# Editing a minibinder against an AfaD family invasin from Pantoea

Target, the Pantoea AfaD family invasin: MHHRLKRISNLLVIMFIVSFQSPEANTLKLTITPEQDLYAGRINDGAELATIHVSGMSESCVLNVWIEPPGKEIMPGHYILTDRNKGVNELNVRLSGDNWKPDAQAGKGVLSTFTSKLATLNVVSNGDQFIASHISSMQISAQCRNN

Starting binder: QEVKLFQFPRPKVGNPKKHLEESYKEYTKRLVSIIDKGKDNKKAEELKEKIRKRLKEEYEKGKDNPSEESIDKLEKLAEELYEEVEELLKE

The two are predicted to dock like this:
């Protein structure tokens, strides 16, 4: 009892297994450094609150940076942060830097306009405001955007 | 994609007396403004009066001997009052 020739089925199985490797997960690294001398009370528009450093970009990366919910994006790169002190201690921030522009097309955060080994931008006060002695946390995301 | 959680360090309080007073005024203004934008009824008026009274009382307790504890108590009271404002706005 001799089993027949292999079927075209074996070729289909091989082709079925040949899947494109998933795009490698990005190797971006985010480091966030707070402003050292942040004082509670009134602060002016543009006051620096934190600095974001992003590294690990490929040469062709257009870098997209944004703040995740529960931070509320009111326009690209501008956010209302609320946390344990909801409503009464809202923190208005924007992502700001010379080499960054609002992501007007997707409406999410900011896009880099210049690429280097280290990209830097600031989280700054969005308008004059009062900050309490306890302020919000935030989640910051970064991604290389394909053209 | 990379994601980073960031917790702001506690801001420094340079002048506790000034900060306590500014907090009192700011919390009162914010809470009343939220109500005014959302409701215009008798319960809203009663809550605004409660807010003004409660925040003033807590401010007065701390104003002569201001401390981080006084500031924290006022902030906690404002958070509790904000919860009452949220409940009012749901009705």
């Amino acid at each position: 009892m001799h089993h027949r020739l292999k079927r075209i089925s074996n070729l289909l199985v091989i082709m079925f297994i040949v899947s494109f490797q998933s795009p490698e997960a990005n190797t971006l690294k985010l480091t966030i450094t707070p402003e050292q001398d942040l004082y509670a009370g009134r602060i002016n528009d543009g006051a620096e609150l934190a600095t974001i450093h992003v590294s690990g970009m490929s040469e062709s990366c257009v870098l997209n940076v944004w703040i995740e919910p529960p931070g509320k994006e009111i326009m690209p790169g501008h956010y209302i942060l609320t946390d344990r002190n909801k409503g009464v201690n809202e923190l208005n921030v924007r992502l700001s830097g010379d080499n960054w522009k609002p992501d007007a097309q997707a409406g999410k955060g900011v896009l880099s306009t210049f690429t280097s080994k280290l990209a830097t931008l600031n989280v700054v006060s969005n308008g004059d405001q009062f900050i309490a002695s306890h302020i919000s946390s935030m989640q910051i995301s970064a991604q290389c955007r394909n053209n | 994609q990379e994601v980073k959680l960031f917790q702001f360090p506690r801001p420094k309080v340079g002048n506790p007396k000034k900060h306590l007073e500014e907090s009192y005024k700011e919390y009162t203004k914010r809470l009343v403004s939220i109500i005014d934008k959302g409701k215009d009824n008798k319960k809203a008026e009663e809550l605004k009066e409660k807010i003004r009274k409660r925040l003033k009382e807590e401010y007065e307790k701390g104003k002569d001997n201001p401390s981080e504890e006084s500031i924290d108590k006022l902030e906690k009271l404002a958070e509790e009052l904000y919860e009452e404002v949220e409940e009012l706005l749901k009705e």

Every structure and binding outcome here came from computation, and none was measured.

## The binder's loop and first helix

Round 1 combined F8->W and H19->F, and under these edits the predicted affinity moved upward. In the binder's loop, F8 had sat among target L49, L91, I135, S136 and M138. Tryptophan kept those neighbours, reached target A50, L81 and V123, and hydrogen-bonded to the backbone of L49. This suggested a greasy pocket with room for a larger ring.

On the first helix, H19 had rested on target A40, F130 and A132, and phenylalanine extended that to G41 and S133. Binder Q7 also gained a hydrogen bond to the target's I135 backbone. Neither edit could be credited alone, and the double variant became the parent.

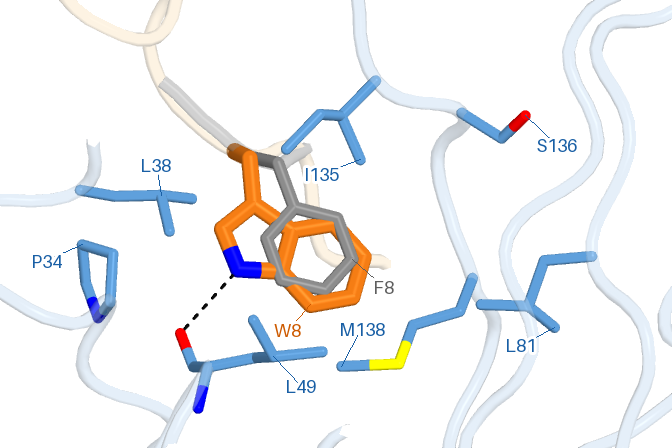
F8->W beside target L49, L81, I135 and M138, with the old side chain in gray, the new one in orange and target residues in blue. In every panel, a dashed line is a polar contact in that particular model; the text goes by what most predictions agree on, which may be fewer bonds.

In round 2, adding Q7->W and F19->V was expected to make binding about the same. Tryptophan still lay against target S137 but lost the glutamine's bond to I135, while valine reached only A40 of the patch that F19 had covered. The smaller footprint carried no clear cost in this pairing. The parent stayed.

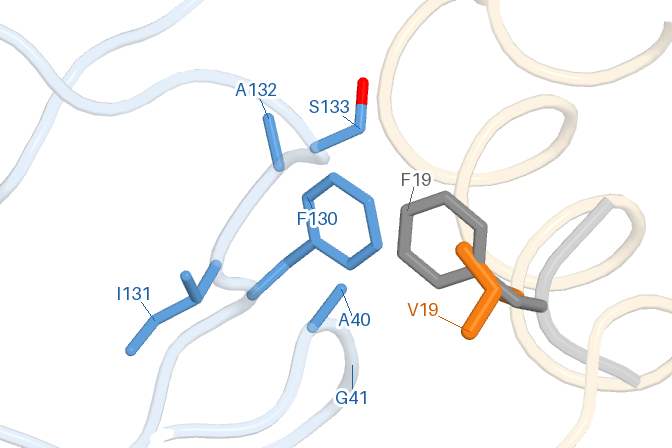
F19->V near target A40, G41, F130 and A132.

The computed verdict on round 3, Q7->K alone, was essentially unchanged binding. Lysine gave up the hydrogen bond to target I135 and only grazed S137, so that bond appeared dispensable. The edit was not kept.

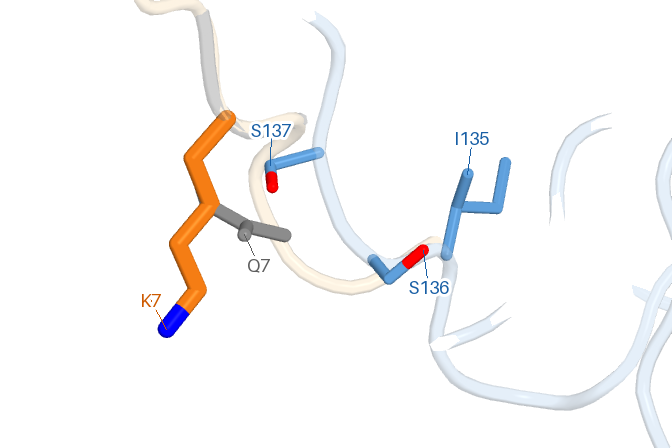
Q7->K beside target I135, S136 and S137.

## The strand and the helices beside it

Under F6->I and S23->A in round 4, the modelled affinity hardly moved. F6, on the binder's strand, had covered target I32, T33, P34, A50 and M138. Isoleucine traded T33 and A50 for I140 and kept the backbone hydrogen bond with M138, so another nonpolar side chain seemed able to serve. On the first helix, alanine settled against target F130, which serine had only brushed. Neither edit was carried forward.

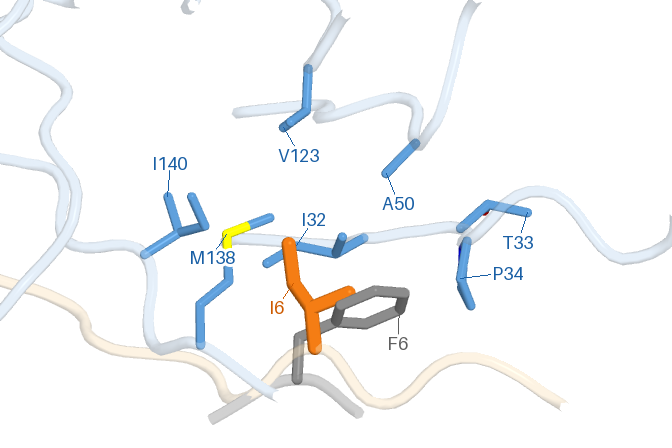
F6->I among target I32, P34, M138 and I140.

Adding F19->M and E75->L in round 5 was predicted to make binding far weaker. The edits removed the ring lying over target A40 and F130, along with the third helix's hydrogen bonds to target S133 and H134. Disturbing both may have been too much, but the variant could not be placed reliably on the target, so there were no new contacts to examine. It was dropped.

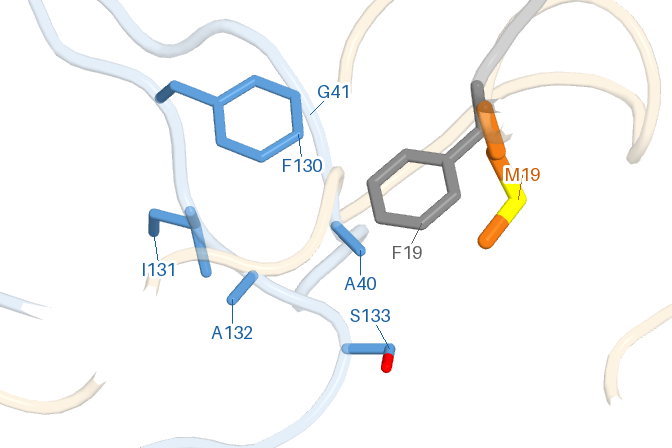
F19->M near target A40, F130 and A132, with the variant laid onto the parent's pose.

For R30->Q with A78->L in round 6, the predicted verdict was little change in binding. From the first helix, R30 had hydrogen-bonded to the backbone of target V88 and F130, whereas the shorter glutamine merely skimmed V88 and N89. On the third helix, leucine rested on V88 just as alanine had, reaching no new partner. The parent was retained.

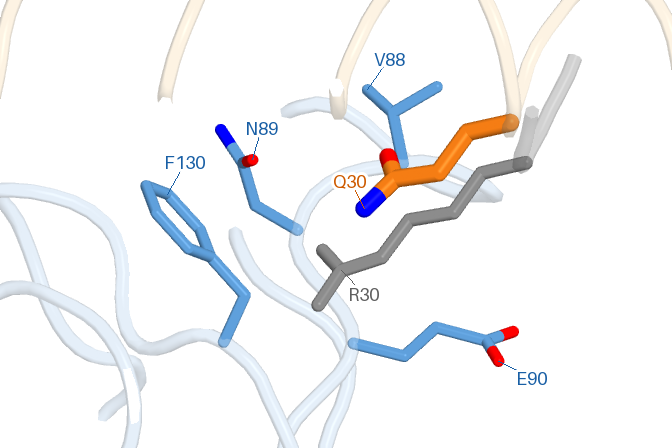
R30->Q near target V88, N89 and F130.

Round 7 tried I71->K, and the computed affinity moved downward. Both side chains made only glancing contact with target S133 from the third helix. Nearby, binder R10 lost a hydrogen bond to S133 and binder E75 lost its bond to H134. A new positive charge may have unsettled this polar cluster, though the direct contacts did not explain the drop. Isoleucine stayed.

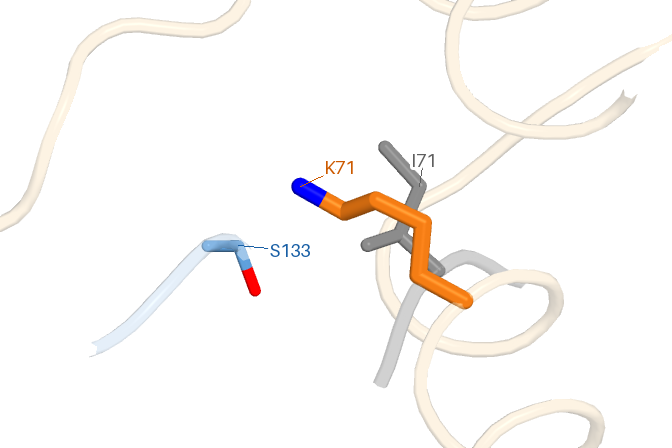
I71->K next to target S133.

## Along the paired strand

Round 8 added F6->Y and Q7->R, which was expected to make binding much weaker. The edits put a hydroxyl on the ring facing target I32, P34 and M138, and a long charged side chain beside S137. No dependable arrangement of the complex emerged, leaving the cause unclear, although lysine had shown that positive charge at position 7 could be tolerated. Both edits were discarded.

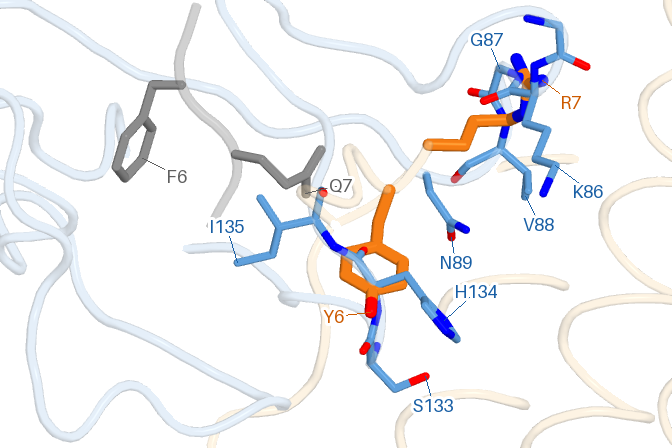
F6->Y and Q7->R, with the variant laid onto the parent's pose and target N85 to N89 and S133 to I135 drawn.

The modelled verdict on round 9, F6->Y with R10->M, was reduced binding. Tyrosine kept the backbone bond with target M138 and most of the old packing, losing T33. In the loop, methionine could not replace the arginine's hydrogen bonds to target S133. Binder W8 also shifted its hydrogen bond from the target's L49 backbone to that of S136.

Both tyrosine variants had fared badly, hinting that a hydroxyl suited this nonpolar patch poorly, but each carried another edit. The parent stood.

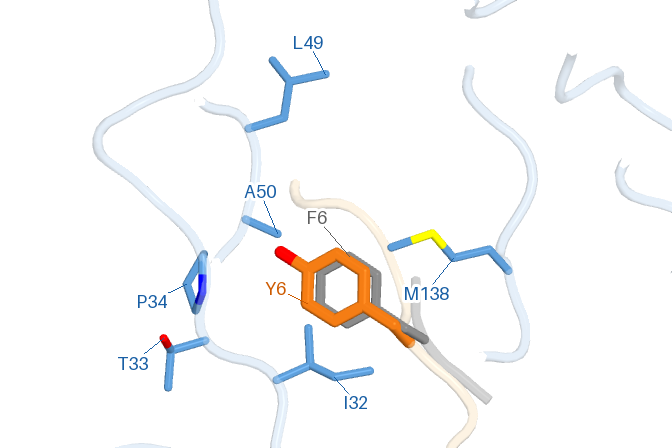
F6->Y against target I32, P34, A50 and M138.

Under K4->R and Q7->L in round 10, the predicted affinity fell sharply. K4 had laid its side chain across target L30 and I32 while its backbone paired with I140, and Q7 had bonded to I135. With no trustworthy model of the new complex, the loss could not be traced to either the broader arginine tip or the greasier leucine. The variant was set aside.

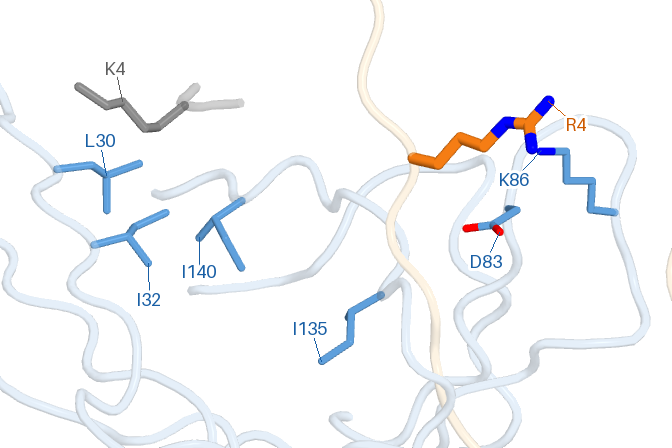
K4->R near target L30, I32 and I140, with the variant laid onto the parent's pose.

Adding K4->L in round 11 left expected binding about where it was. Leucine preserved the packing on target L30 and I32 and the backbone bond with I140, and also touched T31. The lysine had probably been contributing its hydrocarbon stem more than its charge. The parent kept K4.

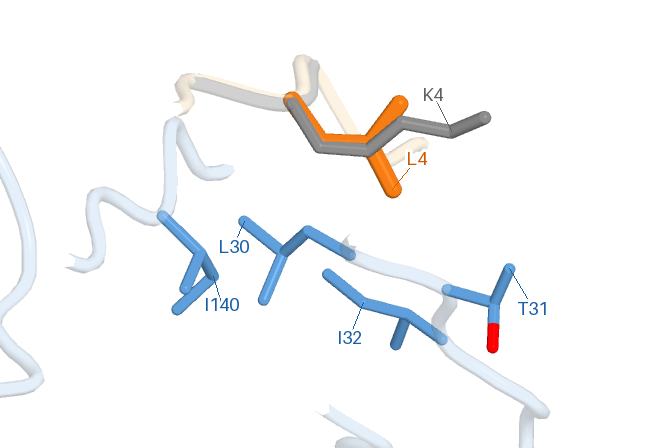
K4->L over target L30, T31 and I32.

## Where the helices meet the target's loops

The verdict on E75->M in round 12 was no real change in predicted binding. Methionine leaned on target H134 in place of the glutamate's hydrogen bonds to S133 and H134, and binder R10 lost a bond to S133. These polar links therefore looked replaceable, which made their loss an incomplete explanation for rounds 5 and 7. The edit was not adopted.

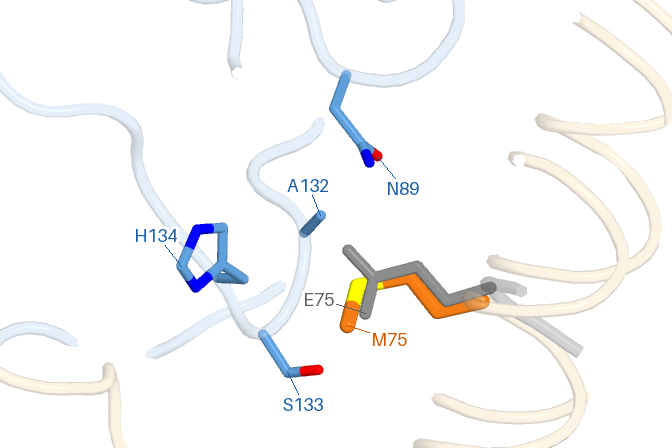
E75->M beside target S133 and H134.

Under R30->N in round 13, the computed affinity held roughly steady. Asparagine kept a hydrogen bond to the target's V88 backbone but lost the one to F130. Together with round 6, this suggested that the arginine's reach and charge were optional. The parent was unchanged.

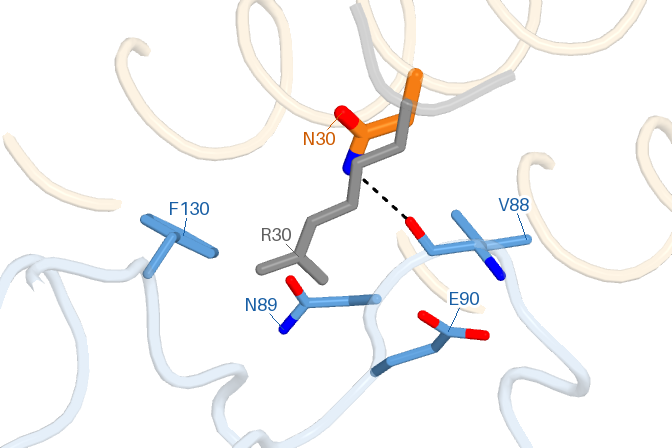
R30->N near target V88 and F130.

Round 14 added E79->D, which was modelled as making little difference to binding. On the third helix, the glutamate had sat close to target D83, another negative charge. The shorter aspartate touched target G87 instead, but any relief from repulsion was apparently too small to matter. E79 remained.

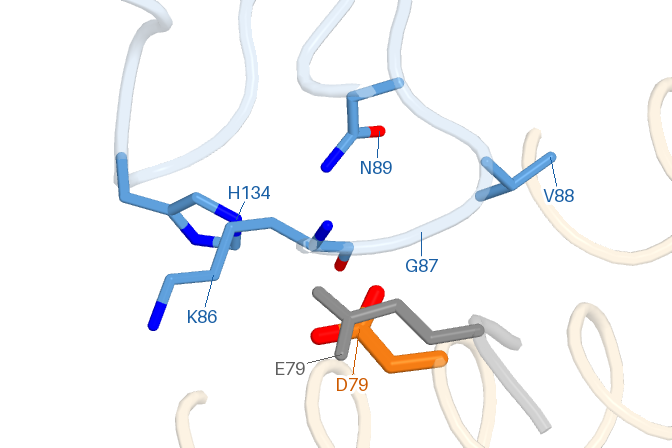
E79->D near target K86, G87 and V88.

## The loop and the strand leading into it

For P11->F in round 15, the computed verdict was similar binding. Proline had nestled against target L38, Y39, A40, S133 and I135. Phenylalanine added I131 and a backbone hydrogen bond with S133, plausibly because it has the backbone NH that proline lacks. However, binder Q7 and E75 lost their hydrogen bonds to the target, perhaps offsetting the gain. The edit was not kept.

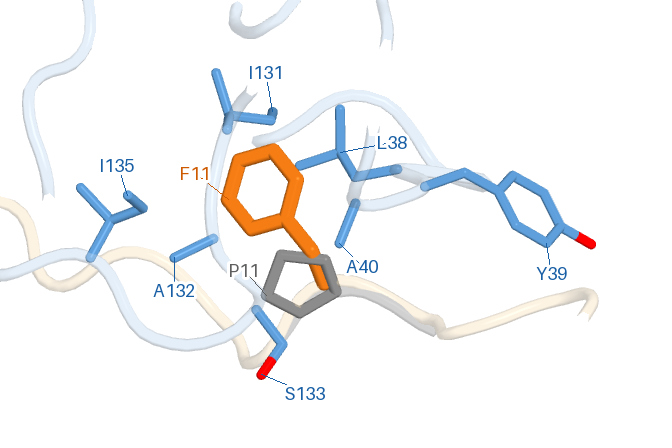
P11->F among target L38, Y39, I131, S133 and I135.

Under E2->T and F19->N in round 16, the modelled affinity dropped a long way. E2 had rested on target L28 and L30 and paired with the backbone of A142. Asparagine put a small polar group where F19 had covered the largely nonpolar patch around target A40 and F130. That seemed a poor match, but no credible complex was obtained and the edits could not be separated. The parent stayed.

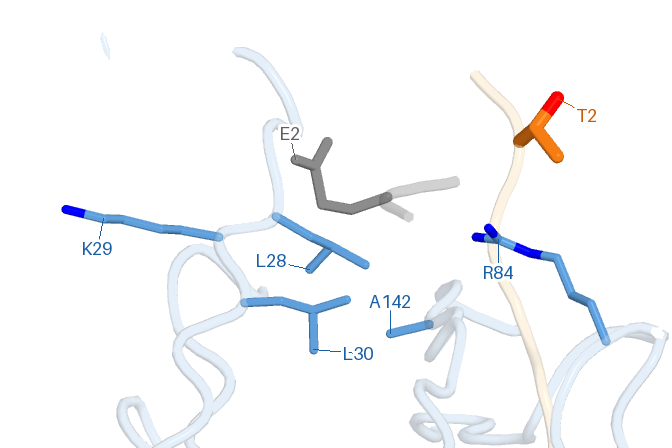
E2->T near target L28, L30 and A142, with the variant laid onto the parent's pose.

Adding P11->L in round 17 was predicted to make binding tighter. Leucine kept the proline's neighbours and gained both target I131 and the backbone hydrogen bond with S133. Binder R10 lost its hydrogen bonds to S133, and binder K12 lost a salt bridge with target D37, yet the design still came out ahead.

Phenylalanine had reached the same target residues without benefit, so the contacts at this position could not be the whole explanation. Leucine may simply have fitted the space better, and it left the bonds from binder Q7 and E75 intact. This variant became the parent.

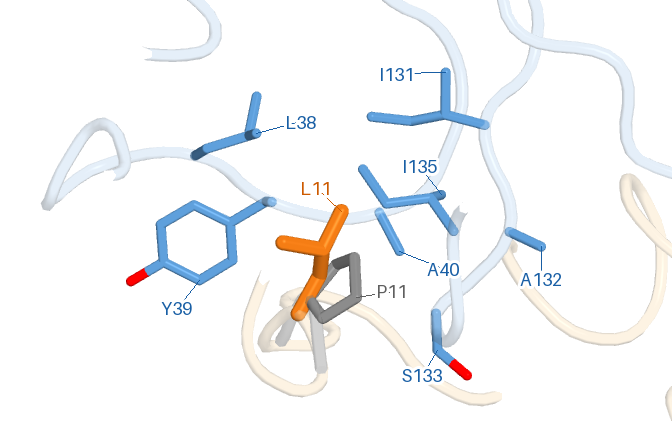
P11->L among target L38, A40, I131, S133 and I135.

The predicted verdict on L5->D in round 18 was about the same binding. On the strand, leucine had only brushed target S137, M138 and Q139, while aspartate hydrogen-bonded to Q139. Such a bond may have gained little over bonding to water. The edit was left out.

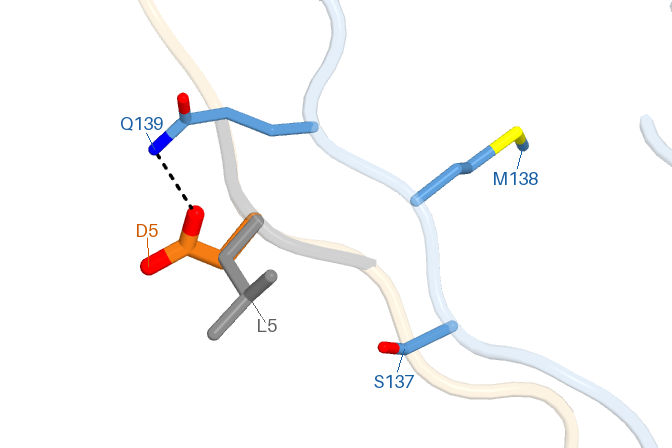
L5->D beside target S137, M138 and Q139.

Under E2->V and Q7->K in round 19, the expected affinity stayed about level. Valine, a good strand former, kept the contacts with target L28 and L30 and the backbone bond with A142, and also packed against A142. Lysine again lost the bond to target I135 while remaining next to S137. Neither edit was carried forward.

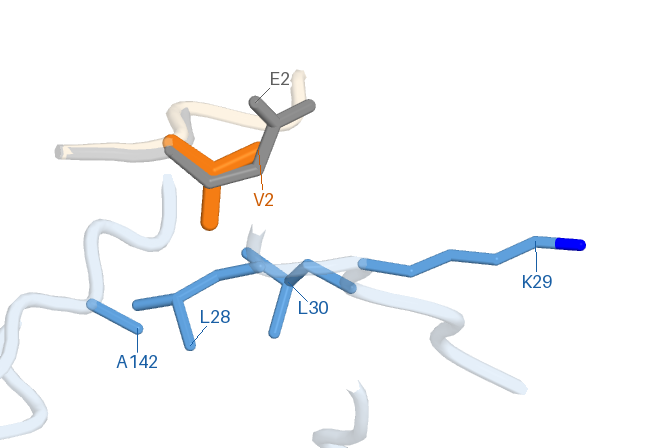
E2->V near target L28, L30 and A142.

## The interface as a whole

The best design was the parent from round 17, carrying F8->W, P11->L and H19->F. It was predicted to bind far better than the starting binder, with a confidently modelled interface.

Its sequence: QEVKLFQWPRLKVGNPKKFLEESYKEYTKRLVSIIDKGKDNKKAEELKEKIRKRLKEEYEKGKDNPSEESIDKLEKLAEELYEEVEELLKE

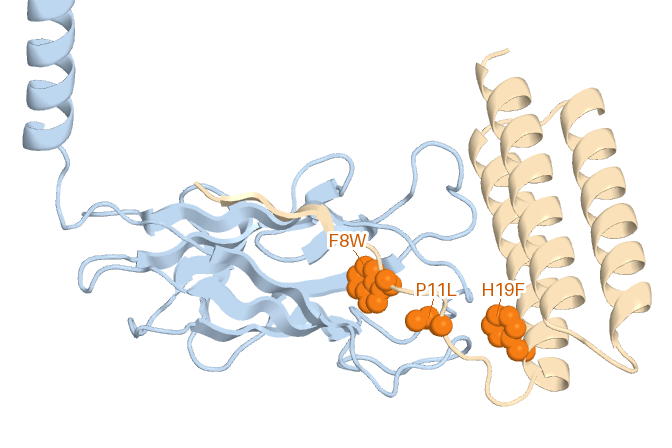
The whole final complex, with the target in pale blue, the binder in pale orange and the side chains that differ from the start as orange spheres.

The predictions favored a binder strand paired through positions 2, 4 and 6 with the backbone of target A142, I140 and M138, followed by a loop with well-fitted nonpolar side chains. They favored leucine at 11, against target L38, I131 and I135 and backbone-bonded to S133, which was the only gain isolated to one edit. They also favored tryptophan at 8, in the pocket lined by target L49, L81, L91 and V123, together with phenylalanine at 19 over A40 and F130. Position 6 accepted phenylalanine or isoleucine, and position 4 lysine or leucine.

Polar contacts from binder positions 5, 7, 30 and 75 could be added or removed with little predicted effect. The clearest edit to avoid was I71->K. Tyrosine at 6 and methionine or asparagine at 19 deserved caution, as did E2->T, K4->R, Q7->R, Q7->L, R10->M and E75->L. All of these appeared only in pairs predicted to weaken binding, so none could be blamed alone.